Nanobody substitutions against a DNA-binding phage protein

The target is a DNA-binding phage protein, or possibly one domain of it, with the sequence: MTLPDNYRRVLELIPTGSERPITNREIQRITGLSERAIREIVQRLTVSYKIPIGNVRGHNPGYYFPTNDAERFQGMIELDKQVTEEQKRLEVIKYGNLNEQDKYLKGGLV

The starting nanobody, numbered sequentially along its chain, is: EVQLVESGGGVVQPGGSLRLSCVASRITVSEVYMAWYRQTPGNQRDWLATISTRGNLFYADSVKGRFTVSRDNAKNTVYLQMNSLRPEDTALYYCRDYDNNYWGQGTLVTVSS

Backbone model:
Amino acid sequence: MTLPDNYRRVLELIPTGSERPITNREIQRITGLSERAIREIVQRLTVSYKIPIGNVRGHNPGYYFPTNDAERFQGMIELDKQVTEEQKRLEVIKYGNLNEQDKYLKGGLV
Amino acid sequence: EVQLVESGGGVVQPGGSLRLSCVASRITVSEVYMAWYRQTPGNQRDWLATISTRGNLFYADSVKGRFTVSRDNAKNTVYLQMNSLRPEDTALYYCRDYDNNYWGQGTLVTVSS
């Protein structure tokens, strides 16, 4: 099974376990890839190649391969929160009051 | 001044059931990720289950199918229903506001014949 070269370069840098995750910036420094390219590669490695890759934020941030259920949960919670925010946006588009923008566009008339 | 108060622990025989409650004050349980953990002597707290703000449920493999997390927003309470209890489930059980890192004091569950 063969990956594109940039996918392999990123995948090889991702550590096992959550003790020392690798940041997007560290991957940029090593590979020369842009922040966006790395995010797209990680997304495709997960979605297309079915590789669980955790991503944590905060004190010890970065990507890692989960080794147990707690590390799975830890590594997906930020993505789950993002999905929640996107669902809120969908609800406004689907159910929101048409013309709500008038409250803001007309309020500036002097 | 956030308080999480667990209750419902006790002694039960193997195969039995218990329902734990976590009553929250000064936070709204539907606005944060609420989780259950347990701890045995000499060990770190083990994650068991989480309920998200949307109501999605996440479980550790060790309890999946036996434990169910749920929430009652009107009572500002999170529950852990524990079925088919085993001696290895004996532990101090904690609820946690995962987002703000608040913990309760725990409720003891003992499973013994």

All structures and outcomes here are model predictions, not experimental measurements.

The first trial changes Thr50 to Ser and Asn56 to Tyr in the binder's CDR2. Thr50 rests against target Phe73, while Asn56 only grazes target Asp80. Predicted affinity falls, and the starting design remains the parent, the best design so far. The variant has no reliable pose, so it is unclear whether the lost methyl group or the added ring is responsible.

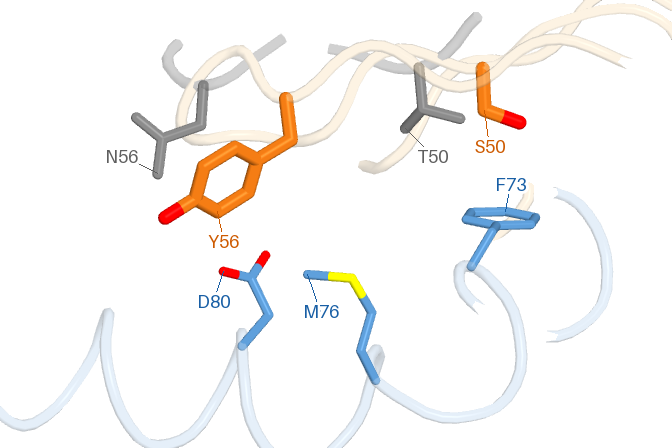
Thr50 to Ser and Asn56 to Tyr near target Phe73, Met76 and Asp80, with old side chains gray, new ones orange and target residues blue. Only one of the repeated predictions is pictured each time, with dashes for its possible hydrogen bonds; the description keeps to bonds found in a majority of the models.

The second trial changes Arg54 to Gly and Asn56 to Arg, both in CDR2. Arg54 forms a salt bridge with target Asp80 and hydrogen bonds with Thr84 and Gln87. The variant ranks higher and becomes the parent. Gly54 hardly reaches Thr84, but Arg56 takes over those polar interactions, adds a hydrogen bond to the Asp80 backbone and lies against target Val83. Arginine may serve this helical patch better from position 56, although neither substitution is tested alone.

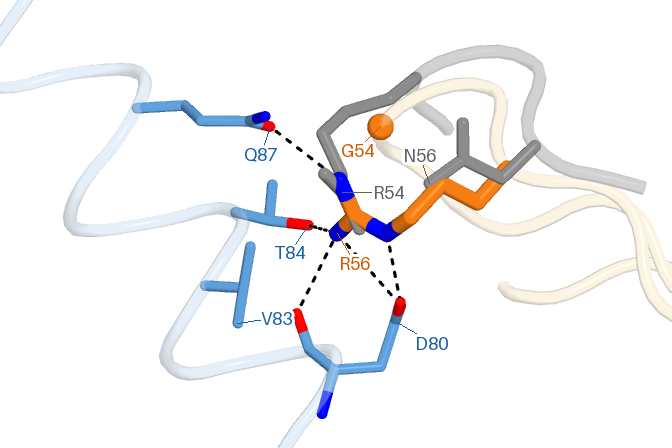
Arg54 to Gly and Asn56 to Arg beside target Asp80, Val83, Thr84 and Gln87.

Next, binder Tyr33 in CDR1 is changed to Trp. The tyrosine lies against target Asp80 and Lys81, hydrogen bonding to Asp80 and the Lys81 backbone. The result is a large predicted loss, with no dependable pose. Tryptophan is bulkier and lacks the hydroxyl, so it probably cannot reproduce the tyrosine's polar fit.

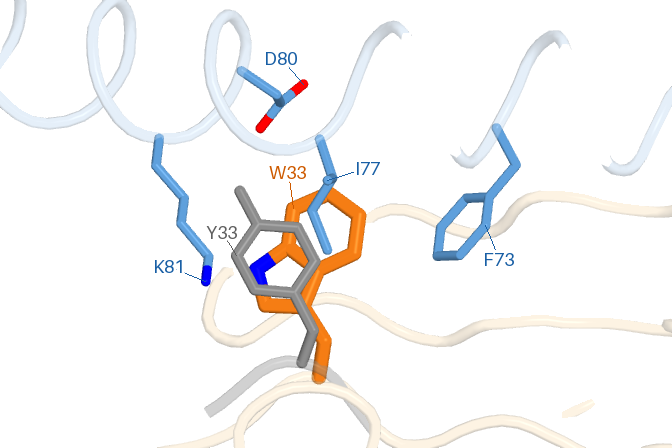
Tyr33 to Trp among target Phe73, Ile77, Asp80 and Lys81.

The fourth trial combines Phe58 to Val in CDR2 with Tyr98 to Phe in CDR3. Phe58 contacts target Phe73, Met76 and Asp80, and Tyr98 covers target Phe73 and Ile77. Computed binding goes down sharply, and the binder cannot be placed with confidence. Valine removes much more nonpolar surface than the loss of a hydroxyl does, which makes position 58 the likelier cause without establishing it.

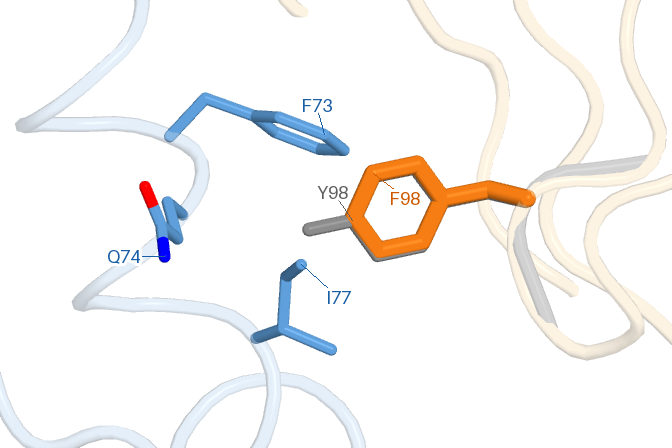
Tyr98 to Phe beside target Phe73, Gln74 and Ile77.

The fifth trial changes only Phe58 to Leu, replacing the ring that spans target Phe73, Met76 and Asp80. This design ranks lower than the parent. Leu58 keeps the contact with Met76 but loses the others, suggesting that the site needs the reach of an aromatic ring as well as a hydrophobic side chain.

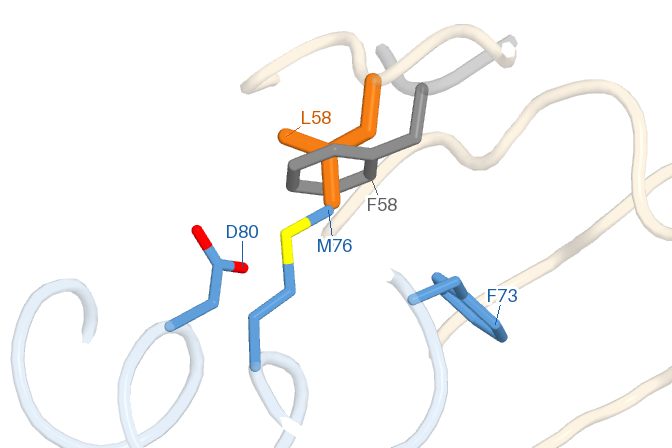
Phe58 to Leu near target Phe73, Met76 and Asp80.

In the sixth trial, CDR3 receives Tyr98 to Phe and Asp99 to Glu. Tyr98 sits on target Phe73 and Ile77, and Asp99 forms a salt bridge with target Lys81. Predicted affinity rises, and both substitutions are carried forward. Phe98 and Glu99 keep the same partners, so the contacts do not explain the gain. Phe98 is tolerated here, however, which adds to the suspicion on Val58 in the fourth trial.

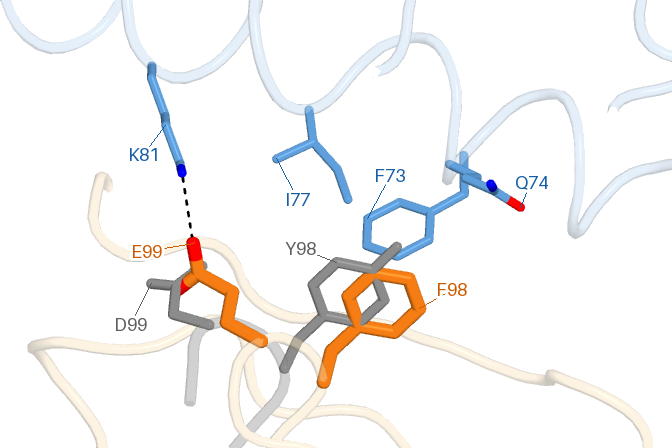
Tyr98 to Phe and Asp99 to Glu with target Phe73, Gln74, Ile77 and Lys81.

The seventh trial pairs Tyr33 to Ile with Ser52 to Arg in CDR2. In this parent, Tyr33 touches target Phe73, Ile77, Asp80 and Lys81, and both Tyr33 and Ser52 hydrogen bond to Asp80. The variant ranks far lower and lacks a credible pose. Both substitutions remove a hydroxyl from beside Asp80, and either could be disruptive.

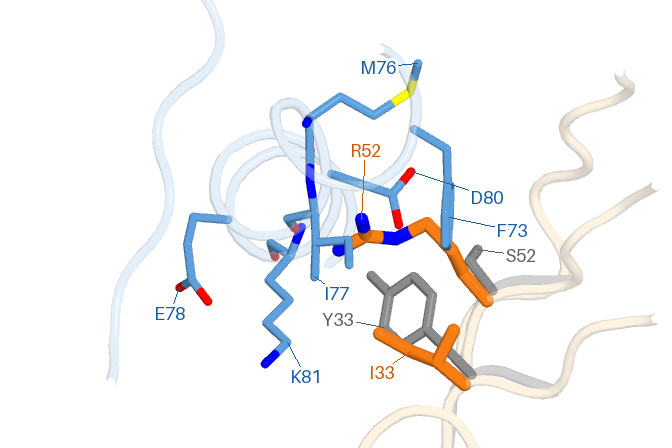
Tyr33 to Ile and Ser52 to Arg, superimposed on the parent's pose, with target Phe73, Met76, Ile77, Glu78, Asp80 and Lys81.

The eighth trial makes Ser52 to Arg alone, replacing the serine that hydrogen bonds to target Asp80. Predicted affinity falls steeply, and the pose is uncertain. Although its charge complements Asp80, arginine may be too large for a site already shared with binder Tyr33, Arg56 and Phe58. This substitution could account for the previous result, leaving the effect of Ile33 unknown.

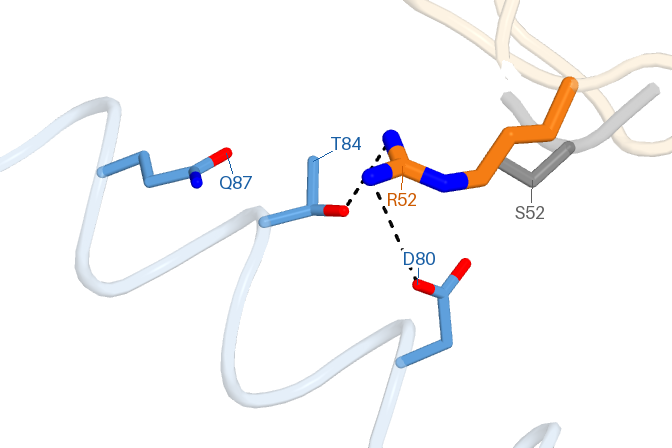
Ser52 to Arg near target Asp80, Thr84 and Gln87.

Binder Glu99, the CDR3 salt-bridge partner of target Lys81, is then changed to Leu. Computed binding goes up, and Leu99 passes into the parent. The salt bridge gives way to packing against target Ile77. An exposed ion pair often contributes little because water competes for both charges, so covering the nonpolar Ile77 is plausibly worth more.

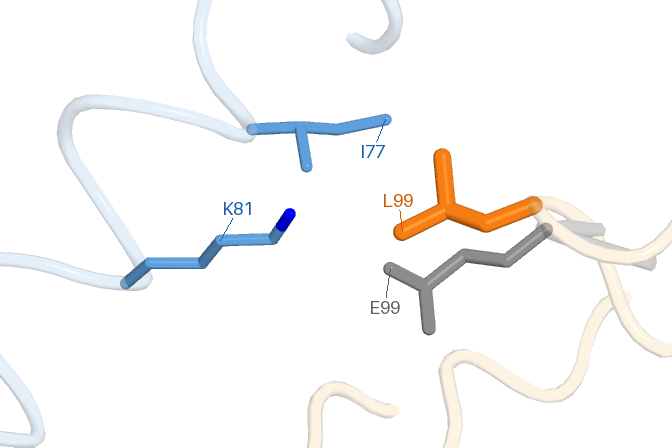
Glu99 to Leu beside target Ile77 and Lys81.

The tenth trial changes Arg56 to Ser. The arginine engages the side chain and backbone of target Asp80, along with Val83, Thr84 and Gln87. A large predicted loss follows. The binder adopts a different pose, in which Ser56 merely brushes target Asp69. Serine is short and uncharged, and the shift suggests that the arginine helps fix the binder's orientation.

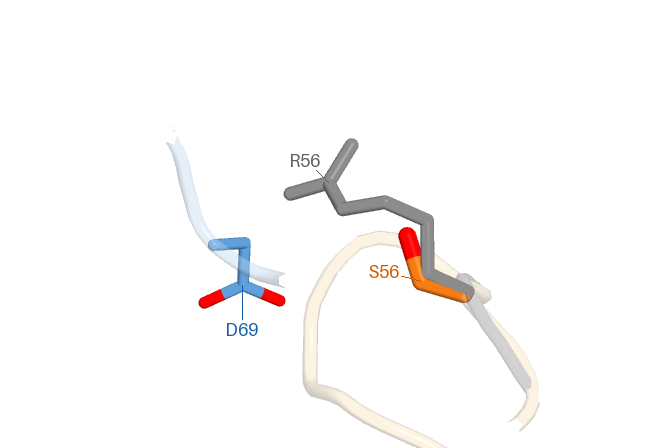
Arg56 to Ser near target Asp69, with the parent superimposed on the variant's pose.

The eleventh trial combines Thr50 to Lys with Leu99 to Ile. Thr50 contacts target Phe73, and Leu99 contacts target Ile77. The pair ranks far below the parent, with no trustworthy pose. A long, charged lysine seems poorly suited to the space beside Phe73, but the altered branching at position 99 may also contribute.

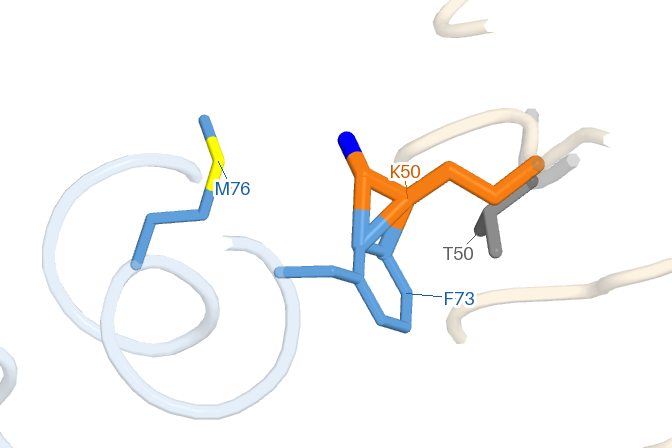
Thr50 to Lys near target Phe73 and Met76.

The twelfth trial changes Ser52 to Gly and returns Phe98 to Tyr. Ser52 hydrogen bonds to target Asp80, and Phe98 lies on target Phe73 and Ile77. The outcome is a predicted gain, and this design becomes the parent. Gly52 has only marginal contact with Asp80, while Tyr98 packs as Phe98 did. The serine's hydrogen bond thus appears dispensable. Glycine may leave its neighbors more room, but the contacts do not reveal which substitution helps.

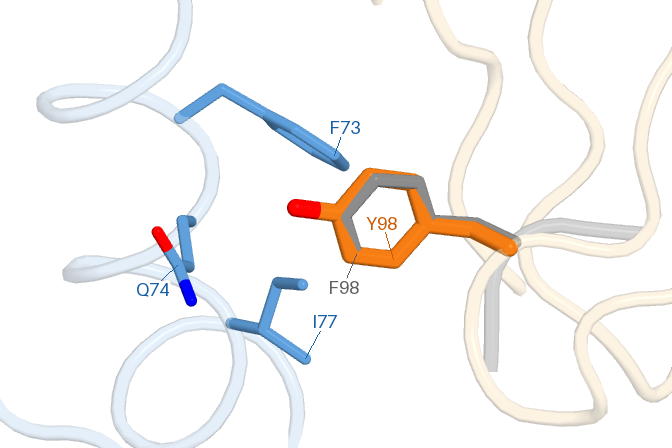
Phe98 to Tyr beside target Phe73, Gln74 and Ile77.

The thirteenth trial pairs Thr50 to Lys with Tyr98 to Asn. Both original residues touch target Phe73, and Tyr98 also reaches Ile77. Computed binding goes down by a wide margin, and no convincing pose emerges. Lys50 is again present, and Asn98 removes a ring. Together they put strongly polar groups at a hydrophobic patch, which is probably unfavorable.

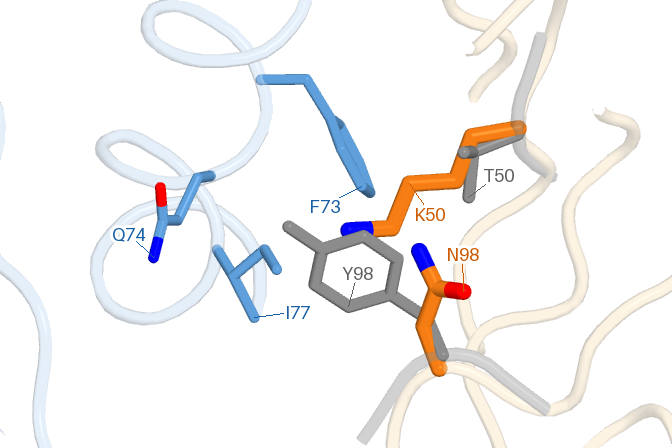
Thr50 to Lys and Tyr98 to Asn, superimposed on the parent's pose, with target Phe73, Gln74 and Ile77.

The fourteenth trial changes Arg56 to Tyr, replacing the side chain that links target Asp80, Val83, Thr84 and Gln87. Predicted affinity falls greatly, and the binder's placement is unreliable. Tyrosine offers bulk and a hydroxyl but cannot form the salt bridge, so size alone seems insufficient here.

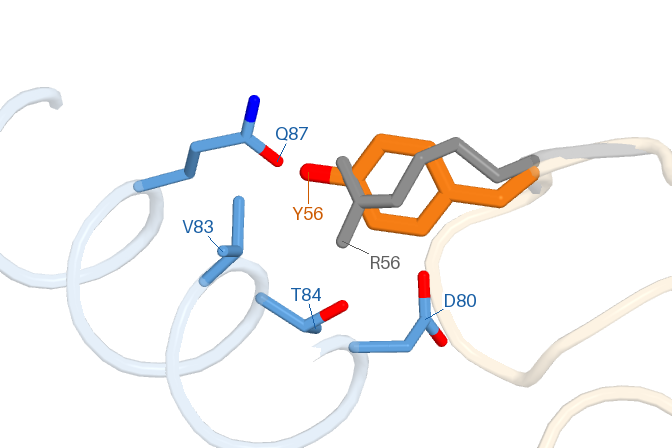
Arg56 to Tyr, superimposed on the parent's pose, with target Asp80, Val83, Thr84 and Gln87.

In the fifteenth trial, CDR3 receives Tyr98 to Phe and Leu99 to Ile. Both original residues contact target Ile77, and Tyr98 also contacts Phe73. The variant ranks lower. Phe98 retains its packing and adds target Gln74, whereas Ile99 only skims Ile77 and Lys81. Branching closer to the backbone may cost isoleucine the reach of leucine, although the two substitutions are not separated.

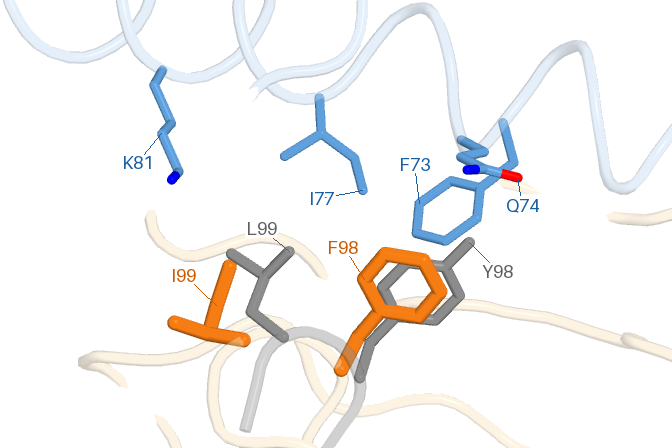
Tyr98 to Phe and Leu99 to Ile with target Phe73, Gln74, Ile77 and Lys81.

The sixteenth trial changes Gly54 to Asp, at a CDR2 position in faint contact with target Thr84. The predicted loss is large, and the pose is unresolved. The new carboxylate may repel target Asp80 or compete with it for binder Arg56. The loop may also depend on glycine's backbone freedom, though it accommodates Arg54 in the starting design.

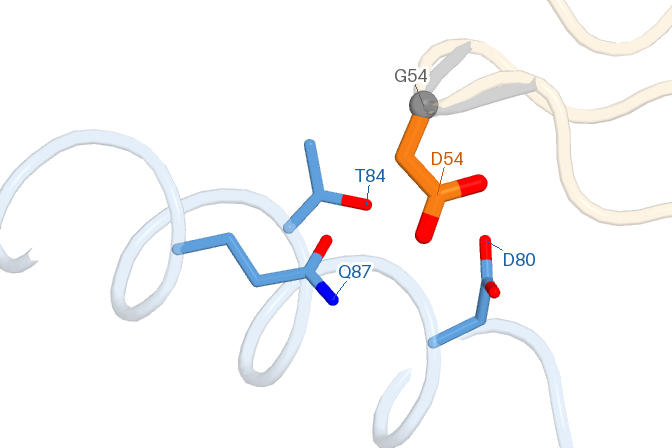
Gly54 to Asp, superimposed on the parent's pose, with target Asp80, Thr84 and Gln87.

The seventeenth trial combines Thr50 to Met, next to target Phe73, with Arg56 to Asn, at the center of the contacts with Asp80, Val83, Thr84 and Gln87. Computed binding goes down heavily, without a well-defined pose. The starting design also has Asn56, but there Arg54 supplies the salt bridge. Having neither arginine is a likely cause, and Met50 may add crowding.

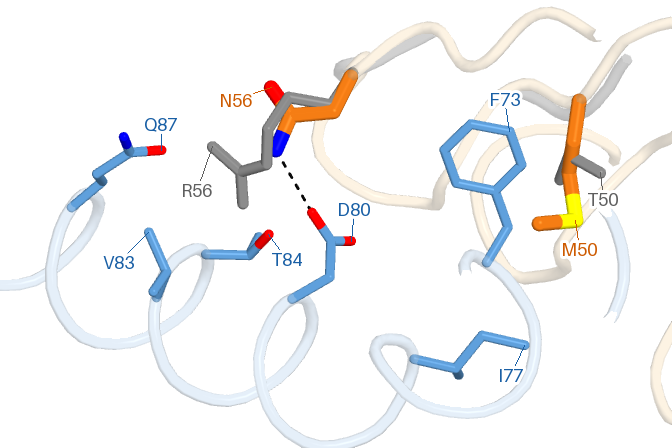
Thr50 to Met and Arg56 to Asn with target Phe73, Ile77, Asp80, Val83, Thr84 and Gln87.

The eighteenth trial changes Thr53 to Arg and Arg56 to Lys in CDR2. Thr53 lightly touches target Thr84, while Arg56 holds the stretch from Asp80 to Gln87. The design ranks much lower. Arg53 forms a salt bridge with target Glu85 but approaches the like-charged Lys88. Lys56 keeps the Asp80 salt bridge and Thr84 hydrogen bond, yet loses Val83, Gln87 and the Asp80 backbone. Binder Tyr33 also loses Phe73, and Phe58 loses Asp80. Lysine probably cannot match arginine's broad hydrogen-bonding group, though Arg53 may share responsibility.

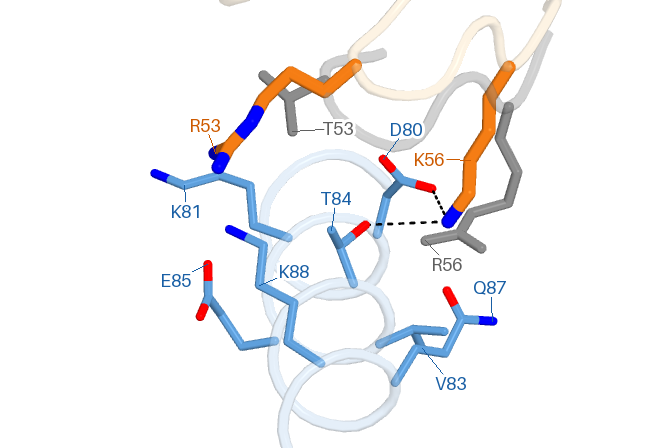
Thr53 to Arg and Arg56 to Lys with target Asp80, Lys81, Val83, Thr84, Glu85, Gln87 and Lys88.

The best design overall comes from the twelfth trial. It carries Ser52 to Gly, Arg54 to Gly, Asn56 to Arg and Asp99 to Leu, ranks far higher than the start and has a confidently predicted interface. Its sequence is: EVQLVESGGGVVQPGGSLRLSCVASRITVSEVYMAWYRQTPGNQRDWLATIGTGGRLFYADSVKGRFTVSRDNAKNTVYLQMNSLRPEDTALYYCRDYLNNYWGQGTLVTVSS

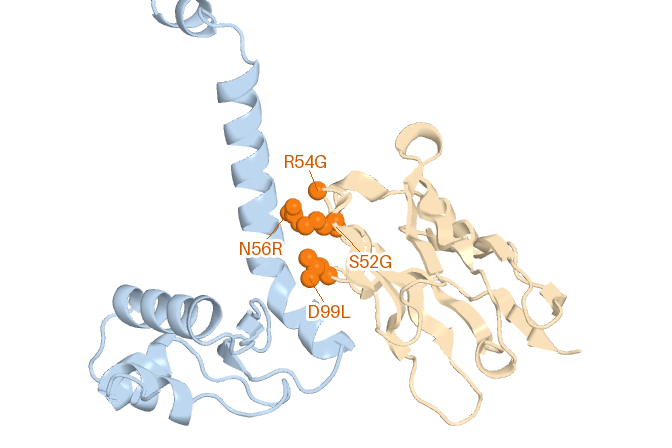
The final complex, with the target pale blue, the binder pale orange and side chains that differ from the start as orange spheres.

The predictions favor a binder that covers the helical hydrophobic patch of target Phe73, Met76 and Ile77. This calls for phenylalanine at binder position 58, an aromatic ring at 98, threonine at 50 and leucine rather than glutamate at 99. At the adjoining polar patch, they favor Tyr33 hydrogen bonding to target Asp80 and Arg56 linking Asp80, Val83, Thr84 and Gln87, with glycines at 52 and 54 in the best design. Framework Trp47 contacts target Asp69, Ala70 and Phe73, and framework Asp61 makes a backbone hydrogen bond with Asp69 despite their like charges, but neither position is tested.

The predictions argue against replacing Arg56, shrinking Phe58, enlarging Tyr33, or placing arginine at 52 or aspartate at 54. Designs that replace Thr50 also rank lower, though each carries another substitution.